Side-chain replacements in a minibinder against a tetratricopeptide-like helical protein

A tryptophan stands out on one helix of the target, its broad indole ring in the company of charged and nonpolar neighbours. The target is a tetratricopeptide-like helical protein from Eurotiales, possibly a single domain of it, and the binder is a 72-residue miniprotein. Every structure and binding verdict here comes from computation, not measurement.

Target: MARTYAIYTMTHLRAEKPYEASVALKKCWDLQNLTEEQIVNSKYPKHSGNIVLLARVKYTQGWKQEALRLASRTISIRREVYGDKGPRVADSMFLVARILVTADDNISAAKMLRAIVDMSRGVSEMQGHLARELWFLGASERRLGNAVSVEQFKVEAVNVHNKLSG

Starting binder: SKAKKKAIKAIAKAAKSILKKENPDLSDEEIESKVDSIMPFLKSLDVEQLPNVMKFFKSFNGKQLKELLEFN

Predicted complex (target, then binder):
Amino acid sequence: MARTYAIYTMTHLRAEKPYEASVALKKCWDLQNLTEEQIVNSKYPKHSGNIVLLARVKYTQGWKQEALRLASRTISIRREVYGDKGPRVADSMFLVARILVTADDNISAAKMLRAIVDMSRGVSEMQGHLARELWFLGASERRLGNAVSVEQFKVEAVNVHNKLSG
Amino acid sequence: SKAKKKAIKAIAKAAKSILKKENPDLSDEEIESKVDSIMPFLKSLDVEQLPNVMKFFKSFNGKQLKELLEFN
């Protein structure tokens, strides 16, 4: 029930339909007897997924500072529960990096992406995300003027992705 | 270099086609801009690497490719 509307939220976000995503997300919370105010202010680990979804909705709506605040809080929450490494922490960190790129803070974005890439290397469960992380790292480095790094990271992204899809 | 230019043009054409299929809201100008942003990367590669890049882009649907090129 609630999980279905979380899936609808993600589907609408991928389609760049933030109004429809926000409606689905509100329905998801209603089924769990949660209000937006409770989610916005929540520090509970079990709400971190809902906070991530809200951050993605705000990001798509153009509310960059609100999105950054929410996403950054999920890093802290997930680190406390899952430790400093792992796919859930990395997912929150990646969302922060995307918001930072949109805000033209490529220094902070590149730092975050380097940390995520370093976390992901040699961890089999994270290889499915590594290509995306490397590609975005290459993009951030290009915007900082580091052309050699761009080539290396984007080539690595291609190679990692093609190996997994084989 | 002639073979490299031809391969790059083929990759660019494929990327534009993939983007257009599932993103009706993107104008032709927006599609051109996104694909143009990867041209320096493509030009930096050896010709032997270009088939792998073609395979990479072709593995994505239009929504995925748009997301990948969002911050290129």

The tryptophan is the target's Trp135, and the starting binder meets it with Phe41, Phe56, Phe57 and Leu68. The binder's third helix also runs past the target's Val158, His161 and Asn162, while its fourth forms salt bridges with the target's Glu16 and Arg98. All replacements are in the binder, and each mutant is made from and compared with the parent, the best design so far.

1. Ser44→Met is a predicted regression from the parent. Both side chains, in the binder's second helix, lie against the target's Glu151, so the extra length finds no new partner. A small hydroxyl group may suit this acidic neighbour better than a long nonpolar chain.

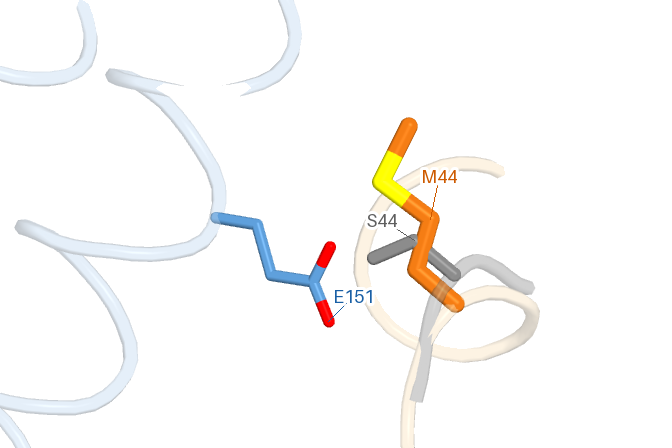
Ser44→Met beside the target's Glu151, with the old side chain gray, the new one orange and the target blue. These views use one predicted model apiece and draw its polar contacts as dashes; some don't hold up in repeat predictions, and the text doesn't count them.

2. With Leu68→Phe and Phe71→Asn, the binder is expected to bind more readily. In the fourth helix, Phe68 keeps leucine's packing and backbone hydrogen bond with the target's Trp135 and also reaches Arg132. In the tail, Asn71 gives up the target's Arg98, Val101 and Thr102, stays on Phe136 and adds a backbone hydrogen bond to Trp135. The binder's Ile38 now meets Trp135 as Phe57 withdraws, and its Lys63 pairs with the target's Glu16. Either replacement could be responsible, and both pass into the new parent.

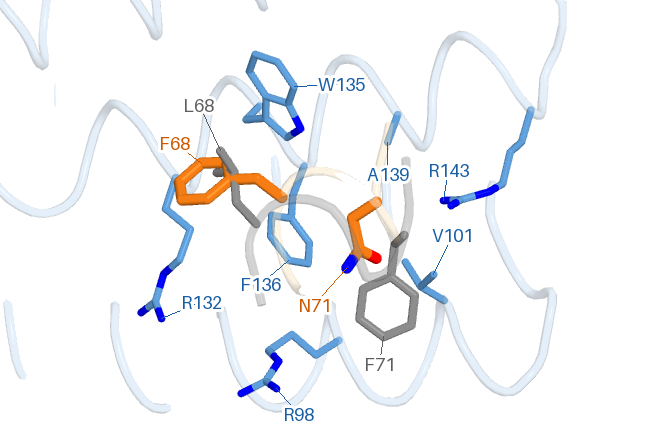
Leu68→Phe and Phe71→Asn, with target residues including Arg98, Arg132, Trp135 and Phe136.

3. The mutant with Lys34→Leu and Phe68→Leu shows poorer predicted binding. Position 34, in the second helix, has no lasting contact in either form. Leu68 keeps the target's Trp135 but loses Arg132, and the binder's Ser59 loses its hydrogen bond to the target's His161. This suggests the ring at 68 is useful, though a cost from Leu34 cannot be excluded.

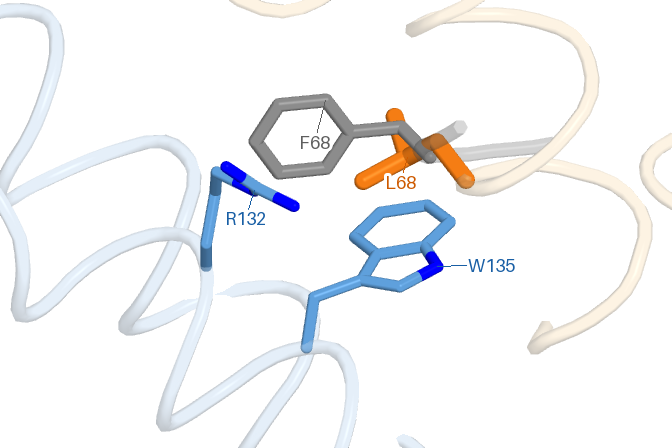
Phe68→Leu beside the target's Arg132 and Trp135.

4. For Phe56→Tyr, computed binding is sharply down. The parent's ring, in the third helix, nestles among the target's Trp135, Val158 and His161, whereas the mutant cannot be placed reliably on the target. The added hydroxyl may be awkward to accommodate there, but no contacts are available to confirm this.

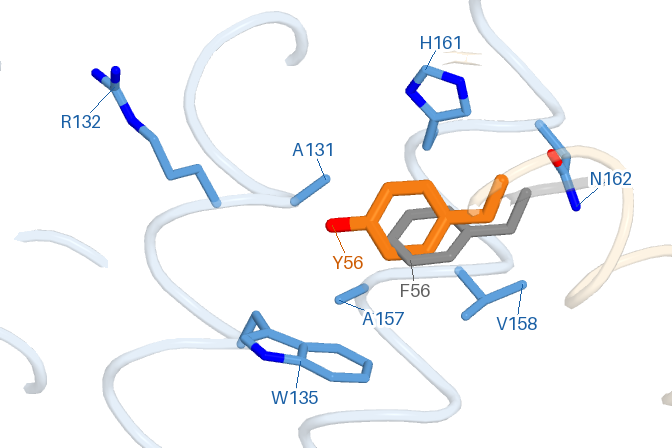
Phe56→Tyr among target residues including Trp135, Val158 and His161.

5. Lys63→Trp with Asn71→Leu is a step back from the parent in the prediction. Lys63, in the fourth helix, touches the target's Ala15 and forms a salt bridge with Glu16; tryptophan rests on Arg14 instead. Leu71 keeps the target's Phe136 and adds Val101, but the backbone hydrogen bond to Trp135 disappears. Both replacements trade polar interactions for packing, and either trade could be the costly one.

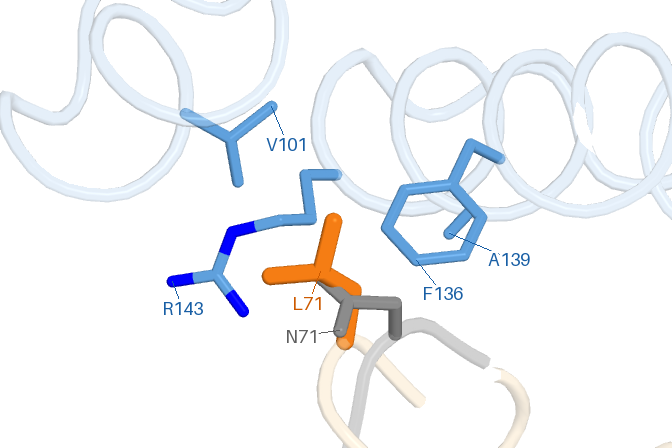
Asn71→Leu near the target's Val101, Phe136, Ala139 and Arg143.

6. Carrying Phe60→Arg and Glu67→Lys, the binder is predicted to bind far less readily. In the parent, Phe60 lies on the target's His161 from the loop after the third helix, and Glu67 pairs with the target's Arg98 and touches Phe136. The mutant has no dependable bound arrangement. A lysine facing arginine plausibly turns attraction into repulsion, although the lost ring may matter too.

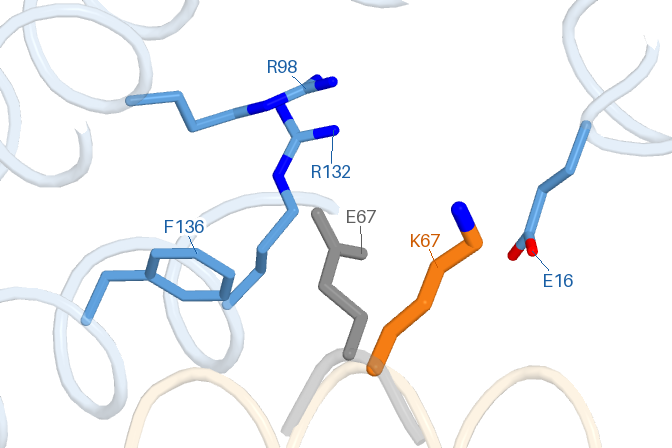
Glu67→Lys near the target's Glu16, Arg98, Arg132 and Phe136.

7. The mutant with Phe57→Leu and Lys63→Met shows weaker modelled binding. Phe57, in the third helix, only grazes the target's Trp135, and leucine makes no lasting contact. Met63 leaves the target's Ala15 and Glu16 for Arg14, and the binder's Glu70 ends up near Glu16, acid beside acid. The poorer charge balance is a possible cause, but it is not tested alone.

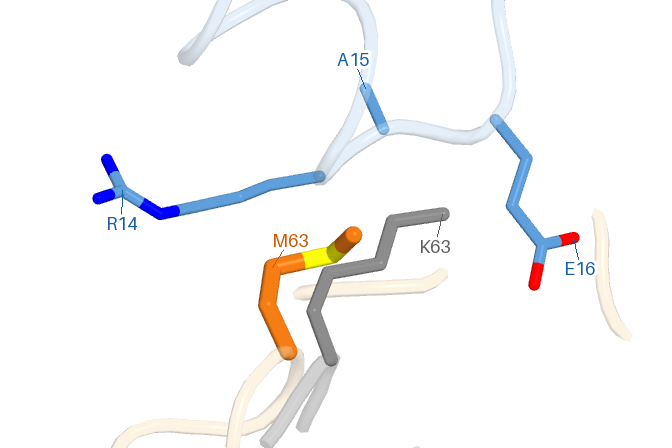
Lys63→Met beside the target's Arg14, Ala15 and Glu16.

8. For Gln49→Phe, predicted binding is essentially flat. The glutamine, in the third helix, just brushes the target's Val155, while the ring covers Val155, Val158 and Asn159. Meanwhile the binder's Ile38 leaves the target's Trp135 and its Lys63 loses the salt bridge to Glu16. Gains and losses may cancel, and the parent keeps Gln49.

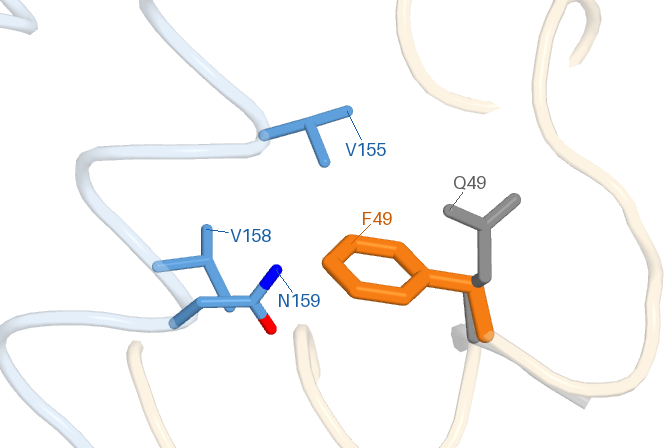
Gln49→Phe against the target's Val155, Val158 and Asn159.

9. Phe68→Glu is a large predicted regression from the parent. The ring that lies on the target's Arg132 and Trp135 is gone, and no trustworthy complex emerges. An acid might seem a natural partner for arginine, but this position apparently needs a broad surface against the indole more than it needs an opposite charge.

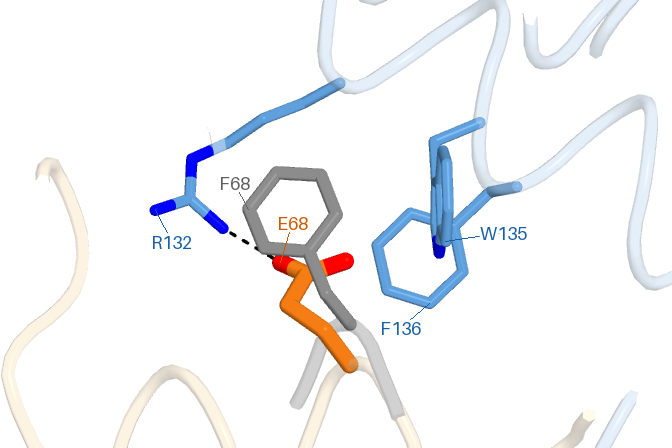
Phe68→Glu beside the target's Arg132, Trp135 and Phe136.

10. With Phe68→Tyr, the binder is expected to bind more readily. Tyrosine packs on the target's Arg132 and Trp135 and keeps the backbone hydrogen bond to Trp135, just as phenylalanine does, so these contacts do not explain the gain. A ring with a polar tip may simply sit better beside an arginine. This mutant becomes the parent.

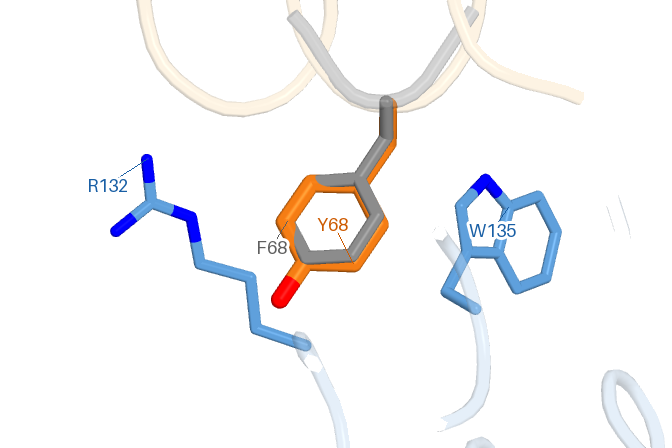
Phe68→Tyr against the target's Arg132 and Trp135.

11. The mutant with Pro40→Tyr and Phe41→Met shows much poorer predicted binding. Both positions are in the second helix, where Pro40 has no regular partner but Phe41 spans the target's Trp135, Glu151, Lys154 and Val155. The mutant's placement is too uncertain to read. Flexible methionine may fill that space less well than a ring, and removing proline could also reshape the helix.

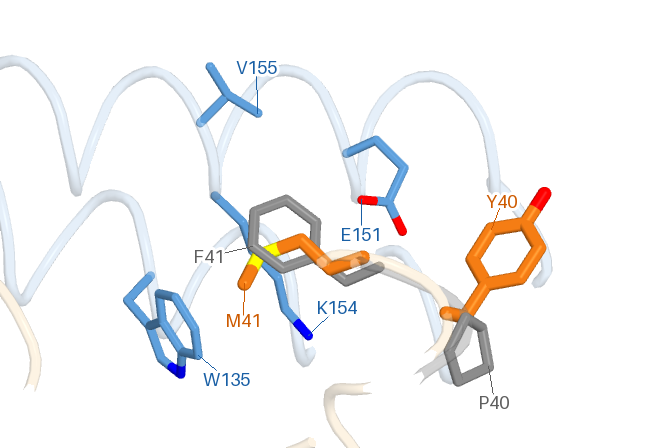
Pro40→Tyr and Phe41→Met, with the target's Trp135, Glu151, Lys154 and Val155.

12. For Lys55→Tyr with Asn71→Tyr, computed binding is down. Tyr55, in the third helix, still touches the target's Asn162 but lacks lysine's hydrogen bond to the backbone of Gly166. Tyr71 retains both the target's Phe136 and the backbone hydrogen bond to Trp135, and adds Val101. The lost bond at 55 is one possible cause, and extra bulk at 71 is another.

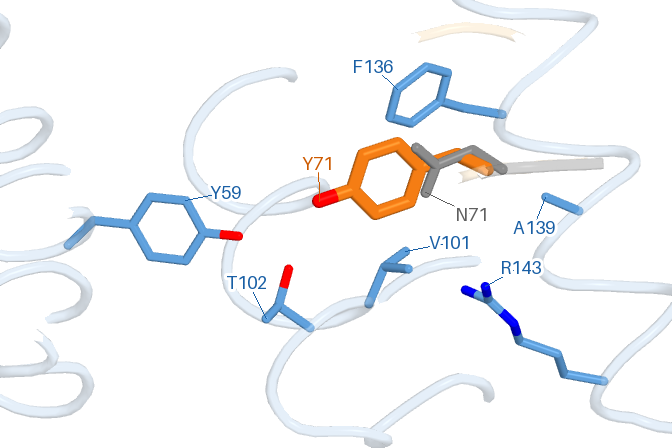
Asn71→Tyr near target residues including Val101, Thr102 and Phe136.

13. Val53→His falls far behind the parent in the prediction. The valine, in the third helix, makes only a glancing contact with the target's Val158, yet the mutant yields no reliable complex. So light a contact does not account for the loss; a larger, polar side chain may disturb the binder's own packing.

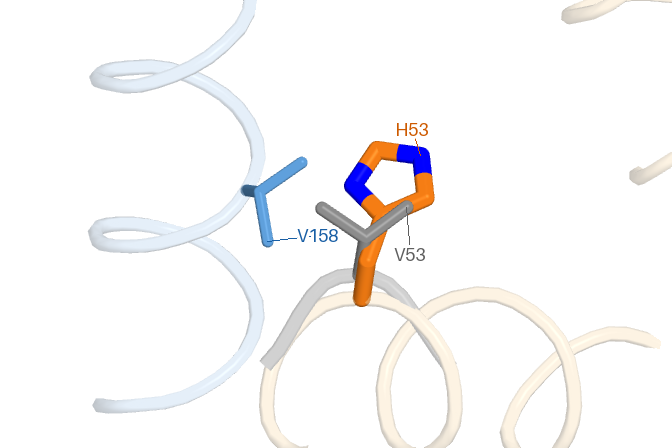
Val53→His near the target's Val158.

14. Given Asn52→Lys, the binder is predicted to bind less readily. Both residues, in the third helix, make a backbone hydrogen bond with the target's Asn162, so the contacts leave the decline unexplained. The longer, charged side chain gains no partner of its own.

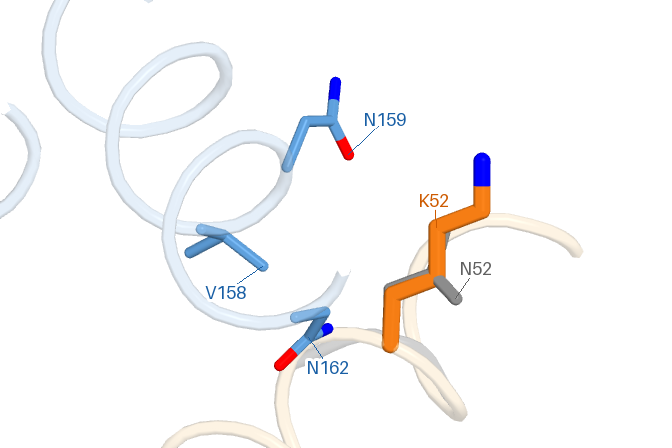
Asn52→Lys near the target's Val158, Asn159 and Asn162.

15. The mutant with Lys66→Arg and Tyr68→Asp shows far weaker modelled binding. In the parent's fourth helix, Lys66 pairs with the target's Glu16 and Tyr68 covers Arg132 and Trp135; the mutant has no credible placement. Arginine preserves the charge at 66, so suspicion falls on aspartate, which echoes glutamate at 68, though the two replacements are not separated.

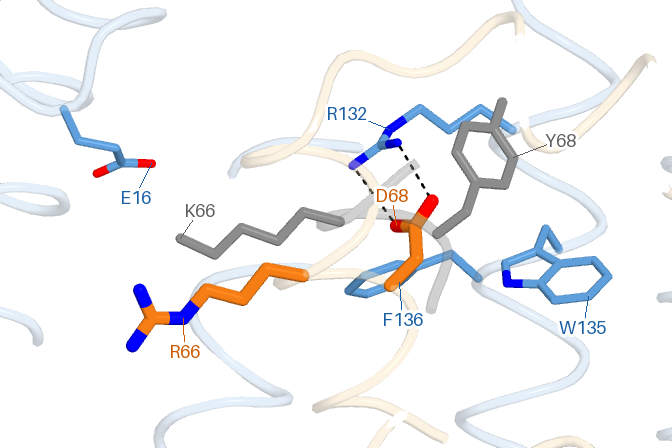
Lys66→Arg and Tyr68→Asp, with the target's Glu16, Arg132, Trp135 and Phe136.

16. For Ile38→Phe, predicted binding is steeply down. Isoleucine reaches the target's Trp135 from the second helix, but the ring makes no lasting contact with the target. The binder's Lys55 also loses its hydrogen bond to the target's Gly166. Phenylalanine is probably the wrong shape for this spot, even with an aromatic partner nearby.

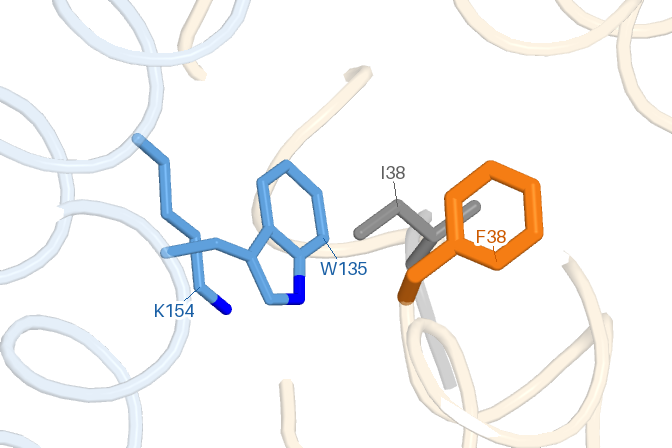
Ile38→Phe near the target's Trp135 and Lys154.

17. Glu67→Ala with Glu70→Lys is a large computed regression from the parent. In the fourth helix, Ala67 forfeits salt bridges to the target's Arg98 and Arg132 and scarcely reaches Phe136. Glu70 only skims the target's Arg143; Lys70 pairs with Glu16 but comes close to the like-charged Arg98. The binder's Ile38 and Asn71 also lose their hold on the target's Trp135. Removing acids from this arginine-rich patch probably costs more than the new pairing returns.

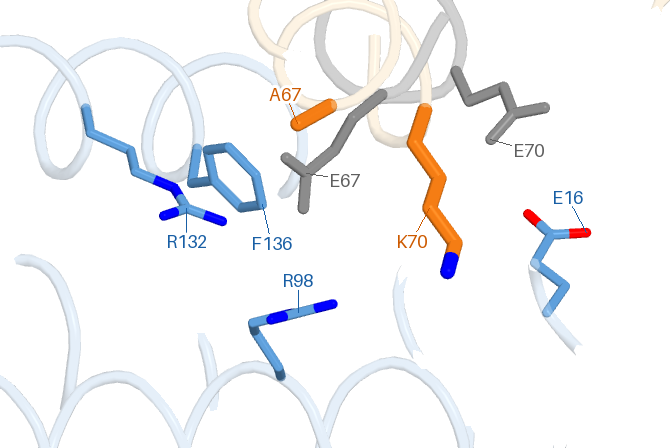
Glu67→Ala and Glu70→Lys, with the target's Glu16, Arg98, Arg132 and Phe136.

18. With Phe56→Tyr and Asn71→Ile, the binder is expected to bind less readily. This time Tyr56 is placed, against the same target residues as phenylalanine: Trp135, Val158 and His161. Ile71 packs on the target's Trp135, Phe136 and Ala139, and the backbone hydrogen bond shifts from Trp135 to Arg143. The binder's Lys55 and Phe60 lose their contacts. Tyrosine can thus fit at 56 but may unsettle its neighbours, and the part played by Ile71 is unresolved.

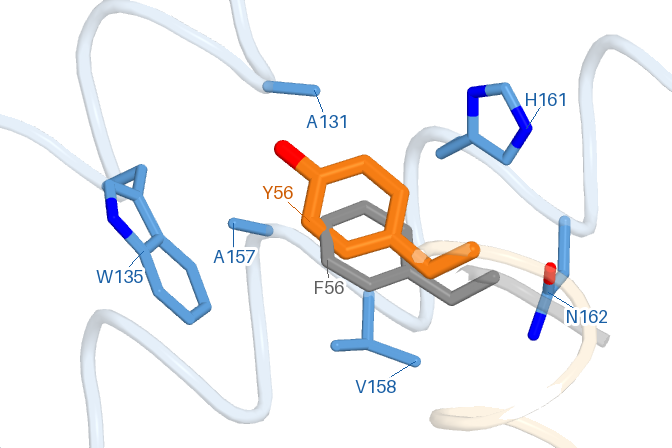
Phe56→Tyr among target residues including Trp135, Val158 and His161.

The best design is mutant 10, which differs from the start by Leu68→Tyr and Phe71→Asn. It is predicted to bind far better than the starting binder, and its interface is modelled with confidence.

Final binder: SKAKKKAIKAIAKAAKSILKKENPDLSDEEIESKVDSIMPFLKSLDVEQLPNVMKFFKSFNGKQLKEYLENN

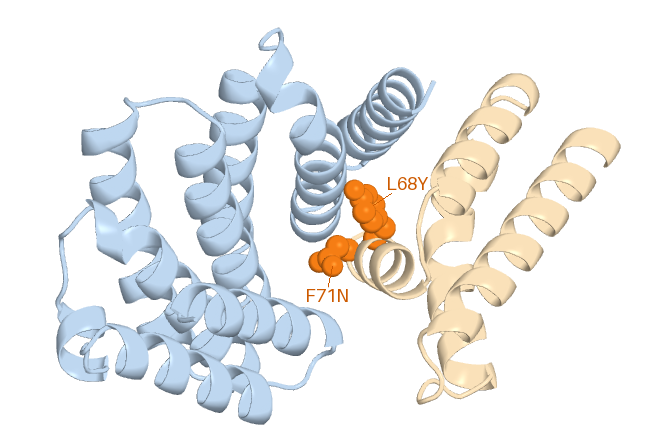
The final complex, with the target pale blue, the binder pale orange and the side chains that differ from the start as orange spheres.

The predictions favor a binder that encloses the target's Trp135 with well-fitted side chains: isoleucine at 38, phenylalanine at 41 and 56, and a ring at 68 that also reaches the target's Arg132, with tyrosine the best tried. They favor asparagine at 71, with its backbone hydrogen bond to Trp135, although that preference rests only on combined replacements.

Around this centre, they favor matched charges, with the binder's Glu67 facing the target's Arg98 and Arg132, and its Lys66 facing Glu16. Along the target's last helix and terminus, they favor keeping the binder's Ser44, Asn52, Lys55, Ser59 and Phe60, of which only the first two are replaced singly.

The predictions disfavor acids at 68, phenylalanine at 38, histidine at 53 and tyrosine at 56, as well as combinations that remove the acid at 67 or the lysine at 63. Larger side chains at 44, 49 and 52 bring no predicted gain, even when they touch more of the target.